Mutating an antibody Fv against A-type ATP synthase subunit F

The target, A-type ATP synthase subunit F (residues written without a prefix): MRVALVADFDTAIGFKLAGLKEVYAVTDGRQAEEVINKLTKNAEIGIIIITESLANQIRQYIKEKLYERLIPIIVEIPDKKWAPTAMEFIKDIVKRTIGIELLIG

The starting Fv (H: for heavy, L: for light, each numbered sequentially): VH: QVQLQQPGAELVQPGTSVRLSCKASGYTFTNHALHWVKQRPGQGLEWIGEIVPRDDDTNYNEKFKTKATLTVDKSSSTAYMQLSSLTSEDSAVYYCTRMTTLDDDPDYWGQGTLVTVSA VL: DIQMTQSPASLSASVGETVTITCRASGNVGIFVAWYQQKQGKSPQLLVYNANKLADGVPSRFSGSESGTQYSLKINSLQPEDFGSYYCQHDFLGIYTFGSGTKLELK

Backbone model:
């Protein structure tokens, strides 16, 4: 199971540097929706992490497109500058949200 | 090893239909969308449409939505494209492909099927 | 519908030259832009995905870039095996469009 991040440029760079492979920097909700639409066509992507401000811009899309799906699971994270320990927070948030410990390579 | 196997050629008559096959192997068939692409001799590439085998969801280029019908057989890991009401304009090479949209995912293309529409 | 205008349609160049092929999108196509190479009688081969990322096994003399709605493929120091046809391609909200193609020929 693979994890993808959809976020603003600064957040995306922070998580890329912390070791997350699937990172998509977007400028607004429309681009976020475009990326999510493409990611959902690959069932290997089980978790999509998105910043709260982007999620709010596409709240209706998330509800309509993703509400009935078991995969991918949408995990919302705060809009803030993420430190090099960001992957630990991702693993912890995902584990608390779905009860599964992730191995992120 | 991922492979998309297509027959090499089909000779068909105008006004008939043909069903082209694309047999996938080397990966979990339901995990990835498959696409179909047309190339007439000496011409560029045209996207026809895609199908997601997990739920049979299809998306077509508007130009082809009355010409092409995409289906899958999950039990045989085979995708199909039916072309209807064939004319000489349908003579082309037709590729099936698993085009990547994700980092570190490779692109895979079939070898193409040459469809020749002649009386 | 978003269109990709690819230029030039044909290009003659010598081994060792540097060439640039461009595609201009008629609207916002996001980040999912790819470049393909196709040699005579063969399936297309992916060179660049997501505008600027090289596919595995592609020589570093190839590079992709974007500026606004313009996307470029640059080939530094052409080799004999680089001659053939090149296509840009975009995916926007599940609709895929290929550029019209550029035939790169030996001068």
């Amino acid at each position: 199971m693979r994890v993808a991040l959809v976020a603003d440029f600064d957040t995306a760079i922070g998580f890329k540097l912390a070791g997350l492979k699937e990172v998509y920097a977007v400028t607004d909700g429309r681009q976020a929706e475009e990326v999510i639409n493409k990611l959902t066509k690959n069932a290997e992507i089980g978790i999509i992490i998105i910043t709260e401000s982007l999620a709010n811009q596409i709240r209706q899309y998330i509800k309509e497109k993703l509400y009935e799906r078991l995969i991918p699971i949408i995990v919302e994270i705060p809009d803030k500058k993420w430190a090099p320990t960001a992957m630990e927070f991702i693993k912890d948030i995902v584990k608390r949200t779905i009860g599964i410990e992730l191995l992120i390579g | 090893q991922v492979q998309l196997q297509q027959p090499g050629a089909e000779l068909v008559q105008p006004g008939t239909s043909v069903r082209l096959s694309c047999k996938a192997s080397g990966y979990t068939f339901t995990n990835h969308a498959l696409h179909w692409v047309k190339q007439r001799p000496g011409q560029g590439l045209e996207w026809i449409g895609e199908i997601v085998p997990r739920d049979d969801d299809t998306n077509y280029n508007e130009k082809f939505k009355t010409k092409a019908t995409l289906t899958v057989d999950k039990s045989s890991s085979t995708a199909y494209m039916q072309l209807s009401s064939l004319t000489s304009e349908d003579s082309a090479v037709y590729y099936c492909t698993r085009m990547t949209t994700l980092d570190d995912d490779p692109d895979y293309w079939g070898q193409g099927t040459l469809v020749t529409v002649s009386a | 519908d978003i269109q990709m205008t690819q230029s030039p349609a044909s290009l003659s160049a010598s081994v060792g030259e540097t060439v640039t092929i461009t595609c201009r999108a008629s609207g916002n196509v996001g980040i999912f832009v790819a470049w393909y190479q196709q040699k005579q009688g063969k399936s297309p081969q992916l060179l660049v995905y997501n505008a600027n990322k090289l596919a595995d096994g592609v020589p570093s003399r190839f590079s992709g870039s974007e500026s606004g709605t313009q996307y470029s493929l640059k080939i530094n120091s052409l080799q004999p095996e680089d001659f053939g046809s090149y296509y840009c391609q975009h995916d926007f909200l599940g609709i895929y469009t290929f550029g019209s193609g550029t035939k790169l020929e030996l001068k």

All structures and binding changes here are computed predictions, unconfirmed by measurement.

1. The first mutant combines H:N59H and L:L93R. H:N59 grazes target K41, while L:L93 rests against E34. The predicted verdict is neutral, so the starting Fv remains the working design. The histidine still only grazes K41, and the arginine brushes R30 and E34. Neither forms a firm contact, which may explain the result.

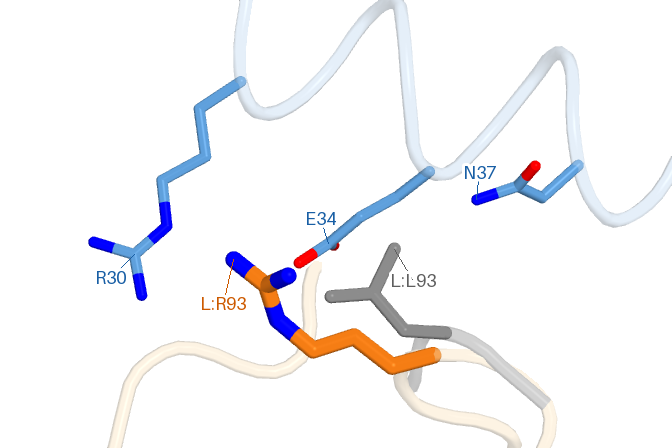
L:L93R near R30, E34 and N37, with the old side chain gray, the new one orange and target residues blue. Only one of the repeated predictions is pictured each time, with dashes for its possible hydrogen bonds; a bond that most other predictions lack is treated as absent in the text.

2. Next come H:L102V, L:G30D and L:F32Y. H:L102 in CDR-H3 lies against N42 and I45; in CDR-L1, L:G30 skims E34 and L:F32 covers Y24, E34, V35 and K38. The modelled hold on the target is weaker, and the mutant is dropped. No reliable pose emerges. A shorter valine, an acid near E34 or an added hydroxyl could each be responsible.

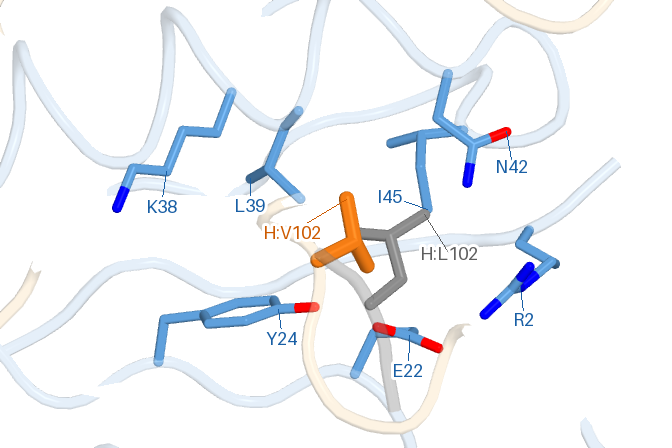
H:L102V among target residues including R2, E22, N42 and I45.

3. L:G30L is paired with L:L93R. Both old residues meet E34, the glycine faintly and the leucine closely. The predicted effect on binding is favorable, and both mutations enter the working design. L:L30 packs against Q31 and E34, while L:R93 only brushes R30 and E34. Elsewhere, H:D104 gains a salt bridge to K21. The new leucine plausibly supplies surface that glycine lacks, although it is not tested alone.

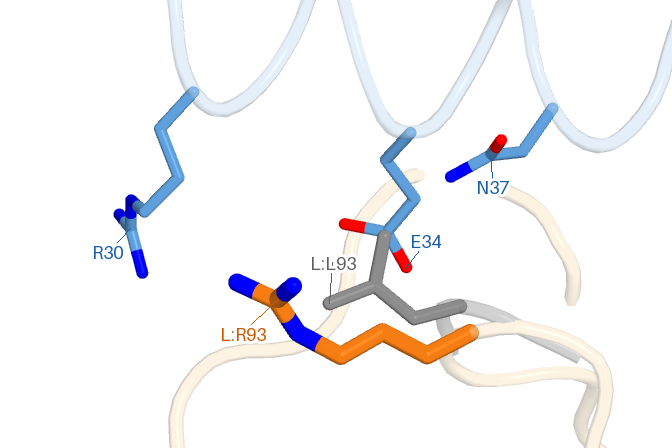
L:L93R beside target R30, E34 and N37.

4. This mutant carries H:D55Q and H:D103E. H:D55 hardly reaches R69. H:D103 makes backbone hydrogen bonds to R2 and E22 and a salt bridge to K16, but sits against the similarly charged E22. The mutant is predicted to bind better than the working design and replaces it. H:Q55 lightly touches T40 and R69. H:E103 keeps the aspartate's bonds, and its extra length may ease repulsion from E22.

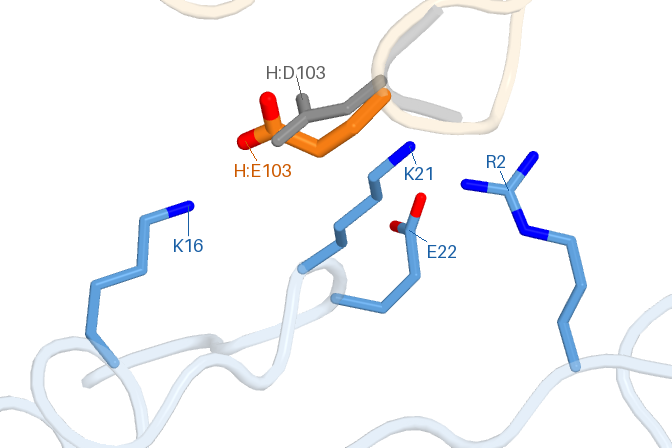
H:D103E with target R2, K16, K21 and E22.

5. H:H32N, H:L102G and H:E103Y arrive together. H:H32 hydrogen-bonds to E44, H:L102 nestles among R2, E22, N42 and I45, and H:E103 engages R2, K16 and E22. The computed verdict is a large loss, so none is kept. There is no trustworthy pose to inspect, but removing both the leucine's bulk and the glutamate's charge could undermine CDR-H3.

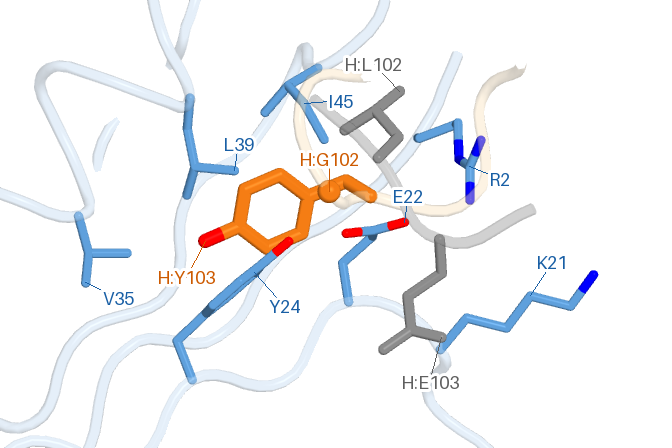
H:E103Y and H:L102G laid onto the earlier pose, near target R2, K21, E22 and I45.

6. H:N31L and H:T101N alter two polar positions. H:N31 lies against A43, their backbones hydrogen-bonded, and H:T101 hydrogen-bonds to N42. The predicted hold is far weaker, and the working design stands. The mutant cannot be placed reliably. Leucine retains the backbone groups and asparagine can still hydrogen-bond, so the difficulty may lie in fit.

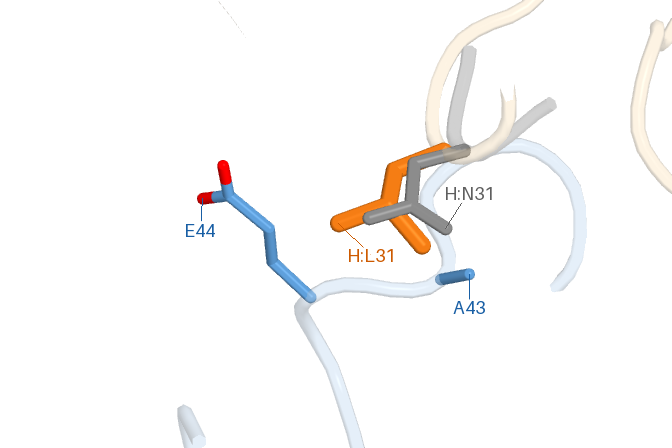
H:N31L beside target A43 and E44.

7. H:A33L, H:E50K and H:N59Y all lie around K41. H:E50 forms a salt bridge with it, while the other two old residues graze it. The expected effect on binding is strongly unfavorable, and the mutant is discarded. Its pose is uncertain. Placing a positive charge beside K41 is an obvious suspect, though the two bulkier neighbors could also crowd the site.

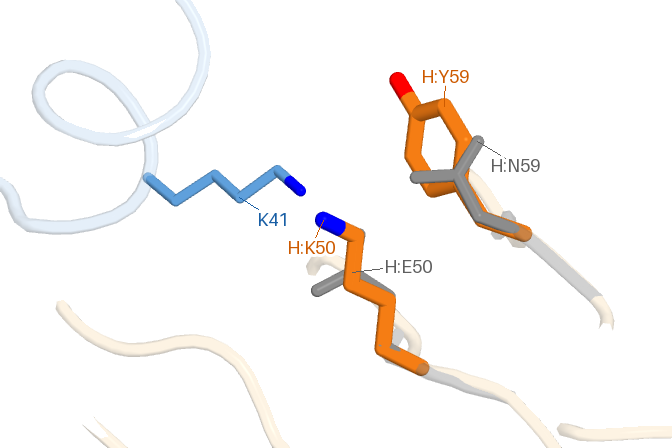
H:N59Y and H:E50K laid onto the earlier pose, around target K41.

8. H:L102W is combined with L:R93K. The leucine contacts R2, E22, N42 and I45; the arginine now leans on E34, near the positively charged R30. Predicted binding is far inferior to that of the working design, which is retained. No dependable pose results. Since lysine preserves the charge, an oversized tryptophan seems the likelier cause.

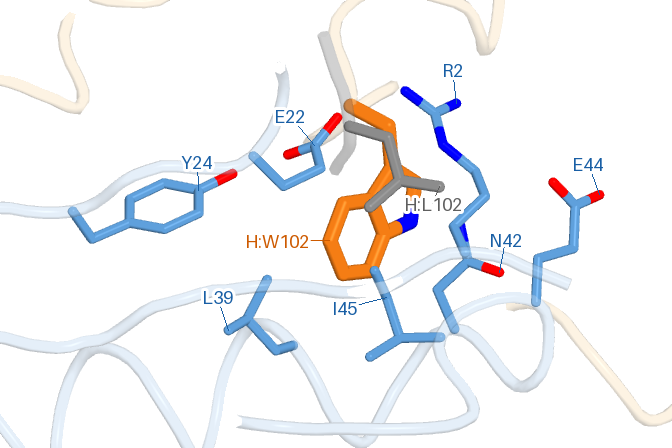
H:L102W laid onto the earlier pose, near target R2, E22, N42 and I45.

9. L:R93E and L:G94E put two acids into CDR-L3, where the arginine rests on E34 and the glycine skims K41. The predicted verdict is a loss, and neither is kept. L:E94 forms a salt bridge to K41 and L:E93 a backbone hydrogen bond to E34, but H:E50 loses its packing against K41 and H:T101 its bond to N42. Those losses, plus negative charge near E34, may outweigh the new bridge.

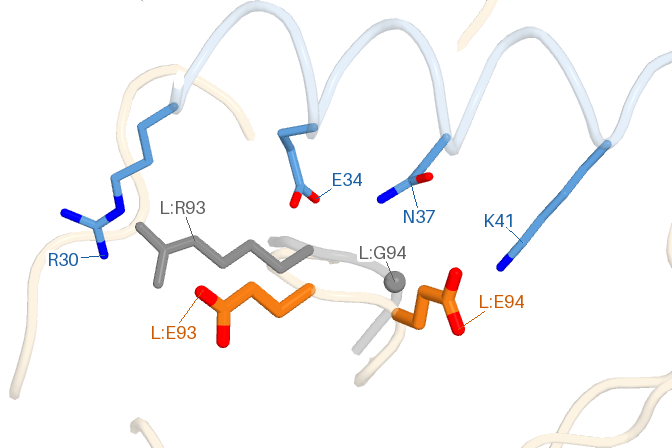
L:R93E and L:G94E with target R30, E34, N37 and K41.

10. Here the mutations are H:A33P and L:D91N. The alanine scarcely touches K41, while the aspartate forms a salt bridge with K38. The modelled hold is much weaker, so both are dropped. Without a reliable pose, the cause stays open: asparagine cannot match the charge of K38, and proline may distort CDR-H1.

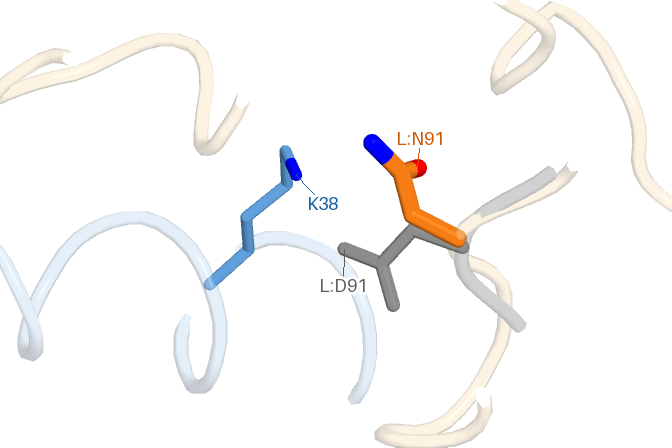
L:D91N laid onto the earlier pose, beside target K38.

11. H:A33V accompanies the reversion H:Q55D. The alanine brushes K41, and the glutamine brushes T40 and R69. The predicted effect on binding is about nil, leaving the working design unchanged. H:V33 now presses on K41 as H:E50 ceases to, perhaps an even trade. H:D55 makes no consistent contact.

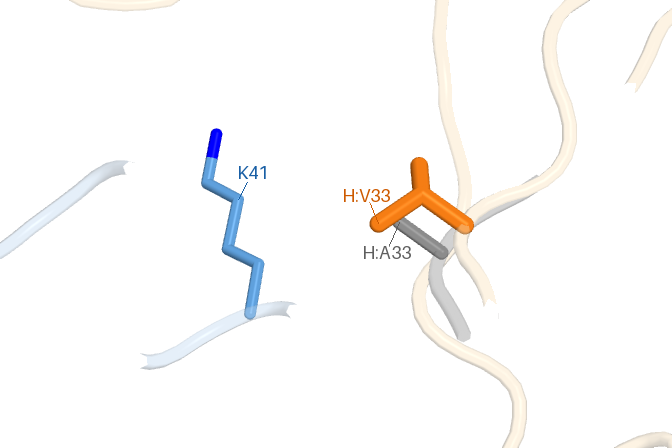
H:A33V beside target K41.

12. This mutant brings H:D107A, L:F92L and L:G94N. H:D107 has no consistent target contact, L:F92 now only skims E34, and L:G94 skims K41. It is expected to bind better than the working design, and all three mutations carry forward. L:L92 settles against E34, and L:N94 hydrogen-bonds to N37 and K41. These contacts plausibly help, though H:A107, still without a partner, could act indirectly.

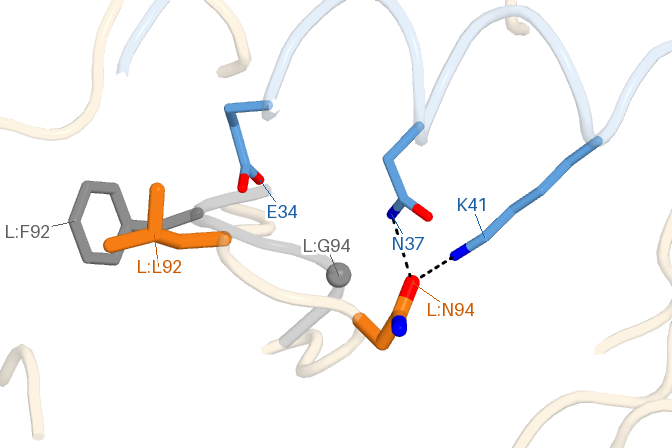
L:G94N and L:F92L with target E34, N37 and K41.

13. H:N59H returns alongside L:Y96S. Both old residues lightly touch K41, and the tyrosine also grazes K38. The computed verdict is a gain, so both join the working design. Their own contacts do not explain it: H:H59 remains marginal and L:S96 has no steady partner. The smaller serine may let CDR-L3 adjust, since L:D91 gains a backbone hydrogen bond to K38 and L:R93 a salt bridge to E34.

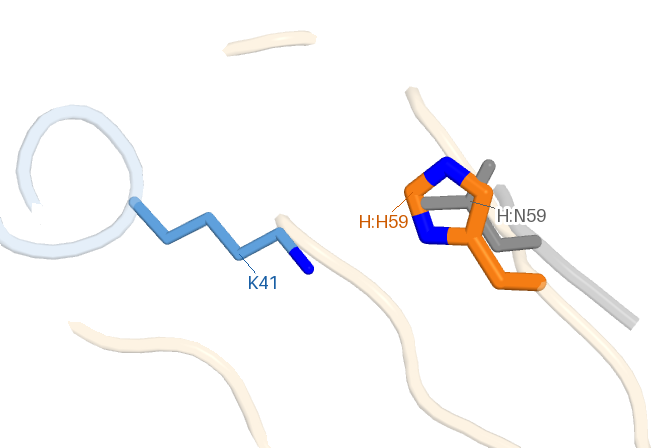
H:N59H beside target K41.

14. H:A33E and L:N94Y replace an alanine that grazes K41 and an asparagine bonded to N37 and K41. The predicted hold is weaker, and the mutant is set aside. H:E33 lies against K41 without forming a salt bridge. L:Y94 rests on N37 and hydrogen-bonds to it, but the bond to K41 is gone, which may contribute.

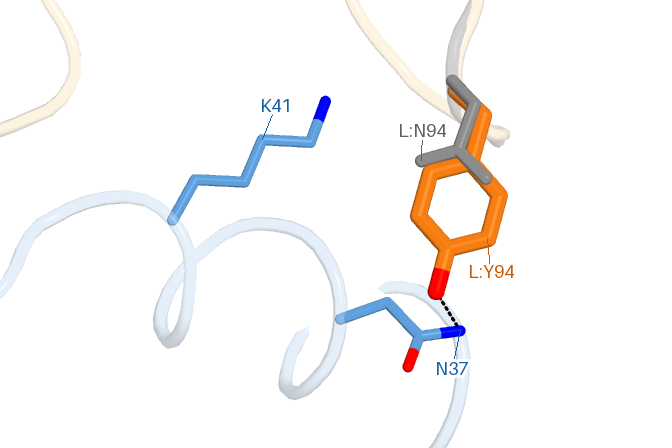
L:N94Y with target N37 and K41.

15. L:F32Y and L:D91Y introduce two tyrosines. L:F32 covers Y24, V35 and K38, while L:D91 holds K38 through a salt bridge and a backbone hydrogen bond. The predicted effect on binding is strongly unfavorable, and neither is kept. The pose shifts: L:Y32 contacts E34 and K38, leaving Y24 and V35, and L:Y91 keeps the backbone bond without the bridge. Lost nonpolar packing and lost charge pairing are both plausible causes.

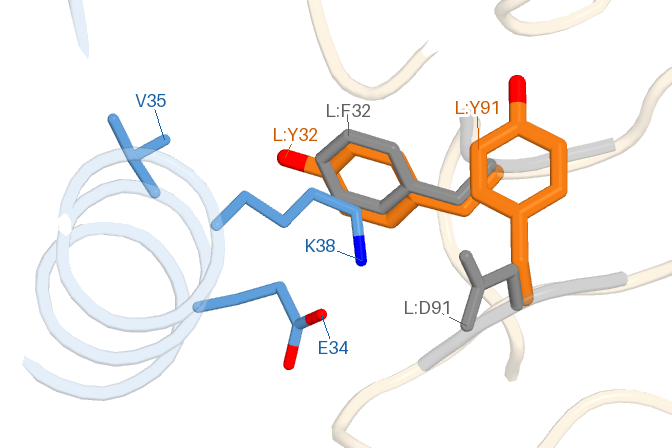
L:F32Y and L:D91Y near target E34, V35 and K38, with the old binder laid onto the new pose.

The best design is mutant 13, predicted to bind far better than the start. It carries H:D55Q, H:N59H, H:D103E, H:D107A, L:G30L, L:F92L, L:L93R, L:G94N and L:Y96S.

Its sequence: VH: QVQLQQPGAELVQPGTSVRLSCKASGYTFTNHALHWVKQRPGQGLEWIGEIVPRQDDTHYNEKFKTKATLTVDKSSSTAYMQLSSLTSEDSAVYYCTRMTTLEDDPAYWGQGTLVTVSA VL: DIQMTQSPASLSASVGETVTITCRASGNVLIFVAWYQQKQGKSPQLLVYNANKLADGVPSRFSGSESGTQYSLKINSLQPEDFGSYYCQHDLRNISTFGSGTKLELK

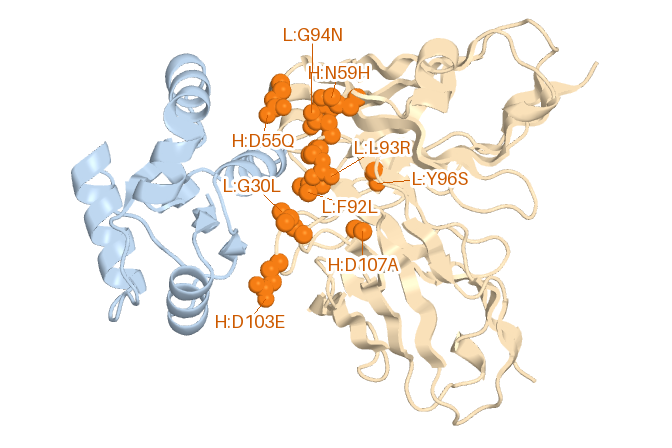
The whole final complex, with the target pale blue, the binder pale orange and side chains that differ from the start as orange spheres.

Because the mutations come in groups, each position's preference is an inference. Along the target helix from Q31 to K41, the predictions favor complementary charges: acids at L:91 and H:50 for K38 and K41, and arginine at L:93 for E34. Around these, they favor leucines at L:30 and L:92, phenylalanine at L:32 over Y24 and V35, and a compact amide at L:94 reaching N37 and K41.

In the heavy chain, they favor leucine at H:102 against N42 and I45, acids at H:103 and H:104, and the original polar residues at H:31, H:32 and H:101 along the N42 to E44 loop. They disfavor combinations that shrink or enlarge H:L102, turn L:F32 into tyrosine, add acids near E34, or remove the acidic partners of K38 and K41.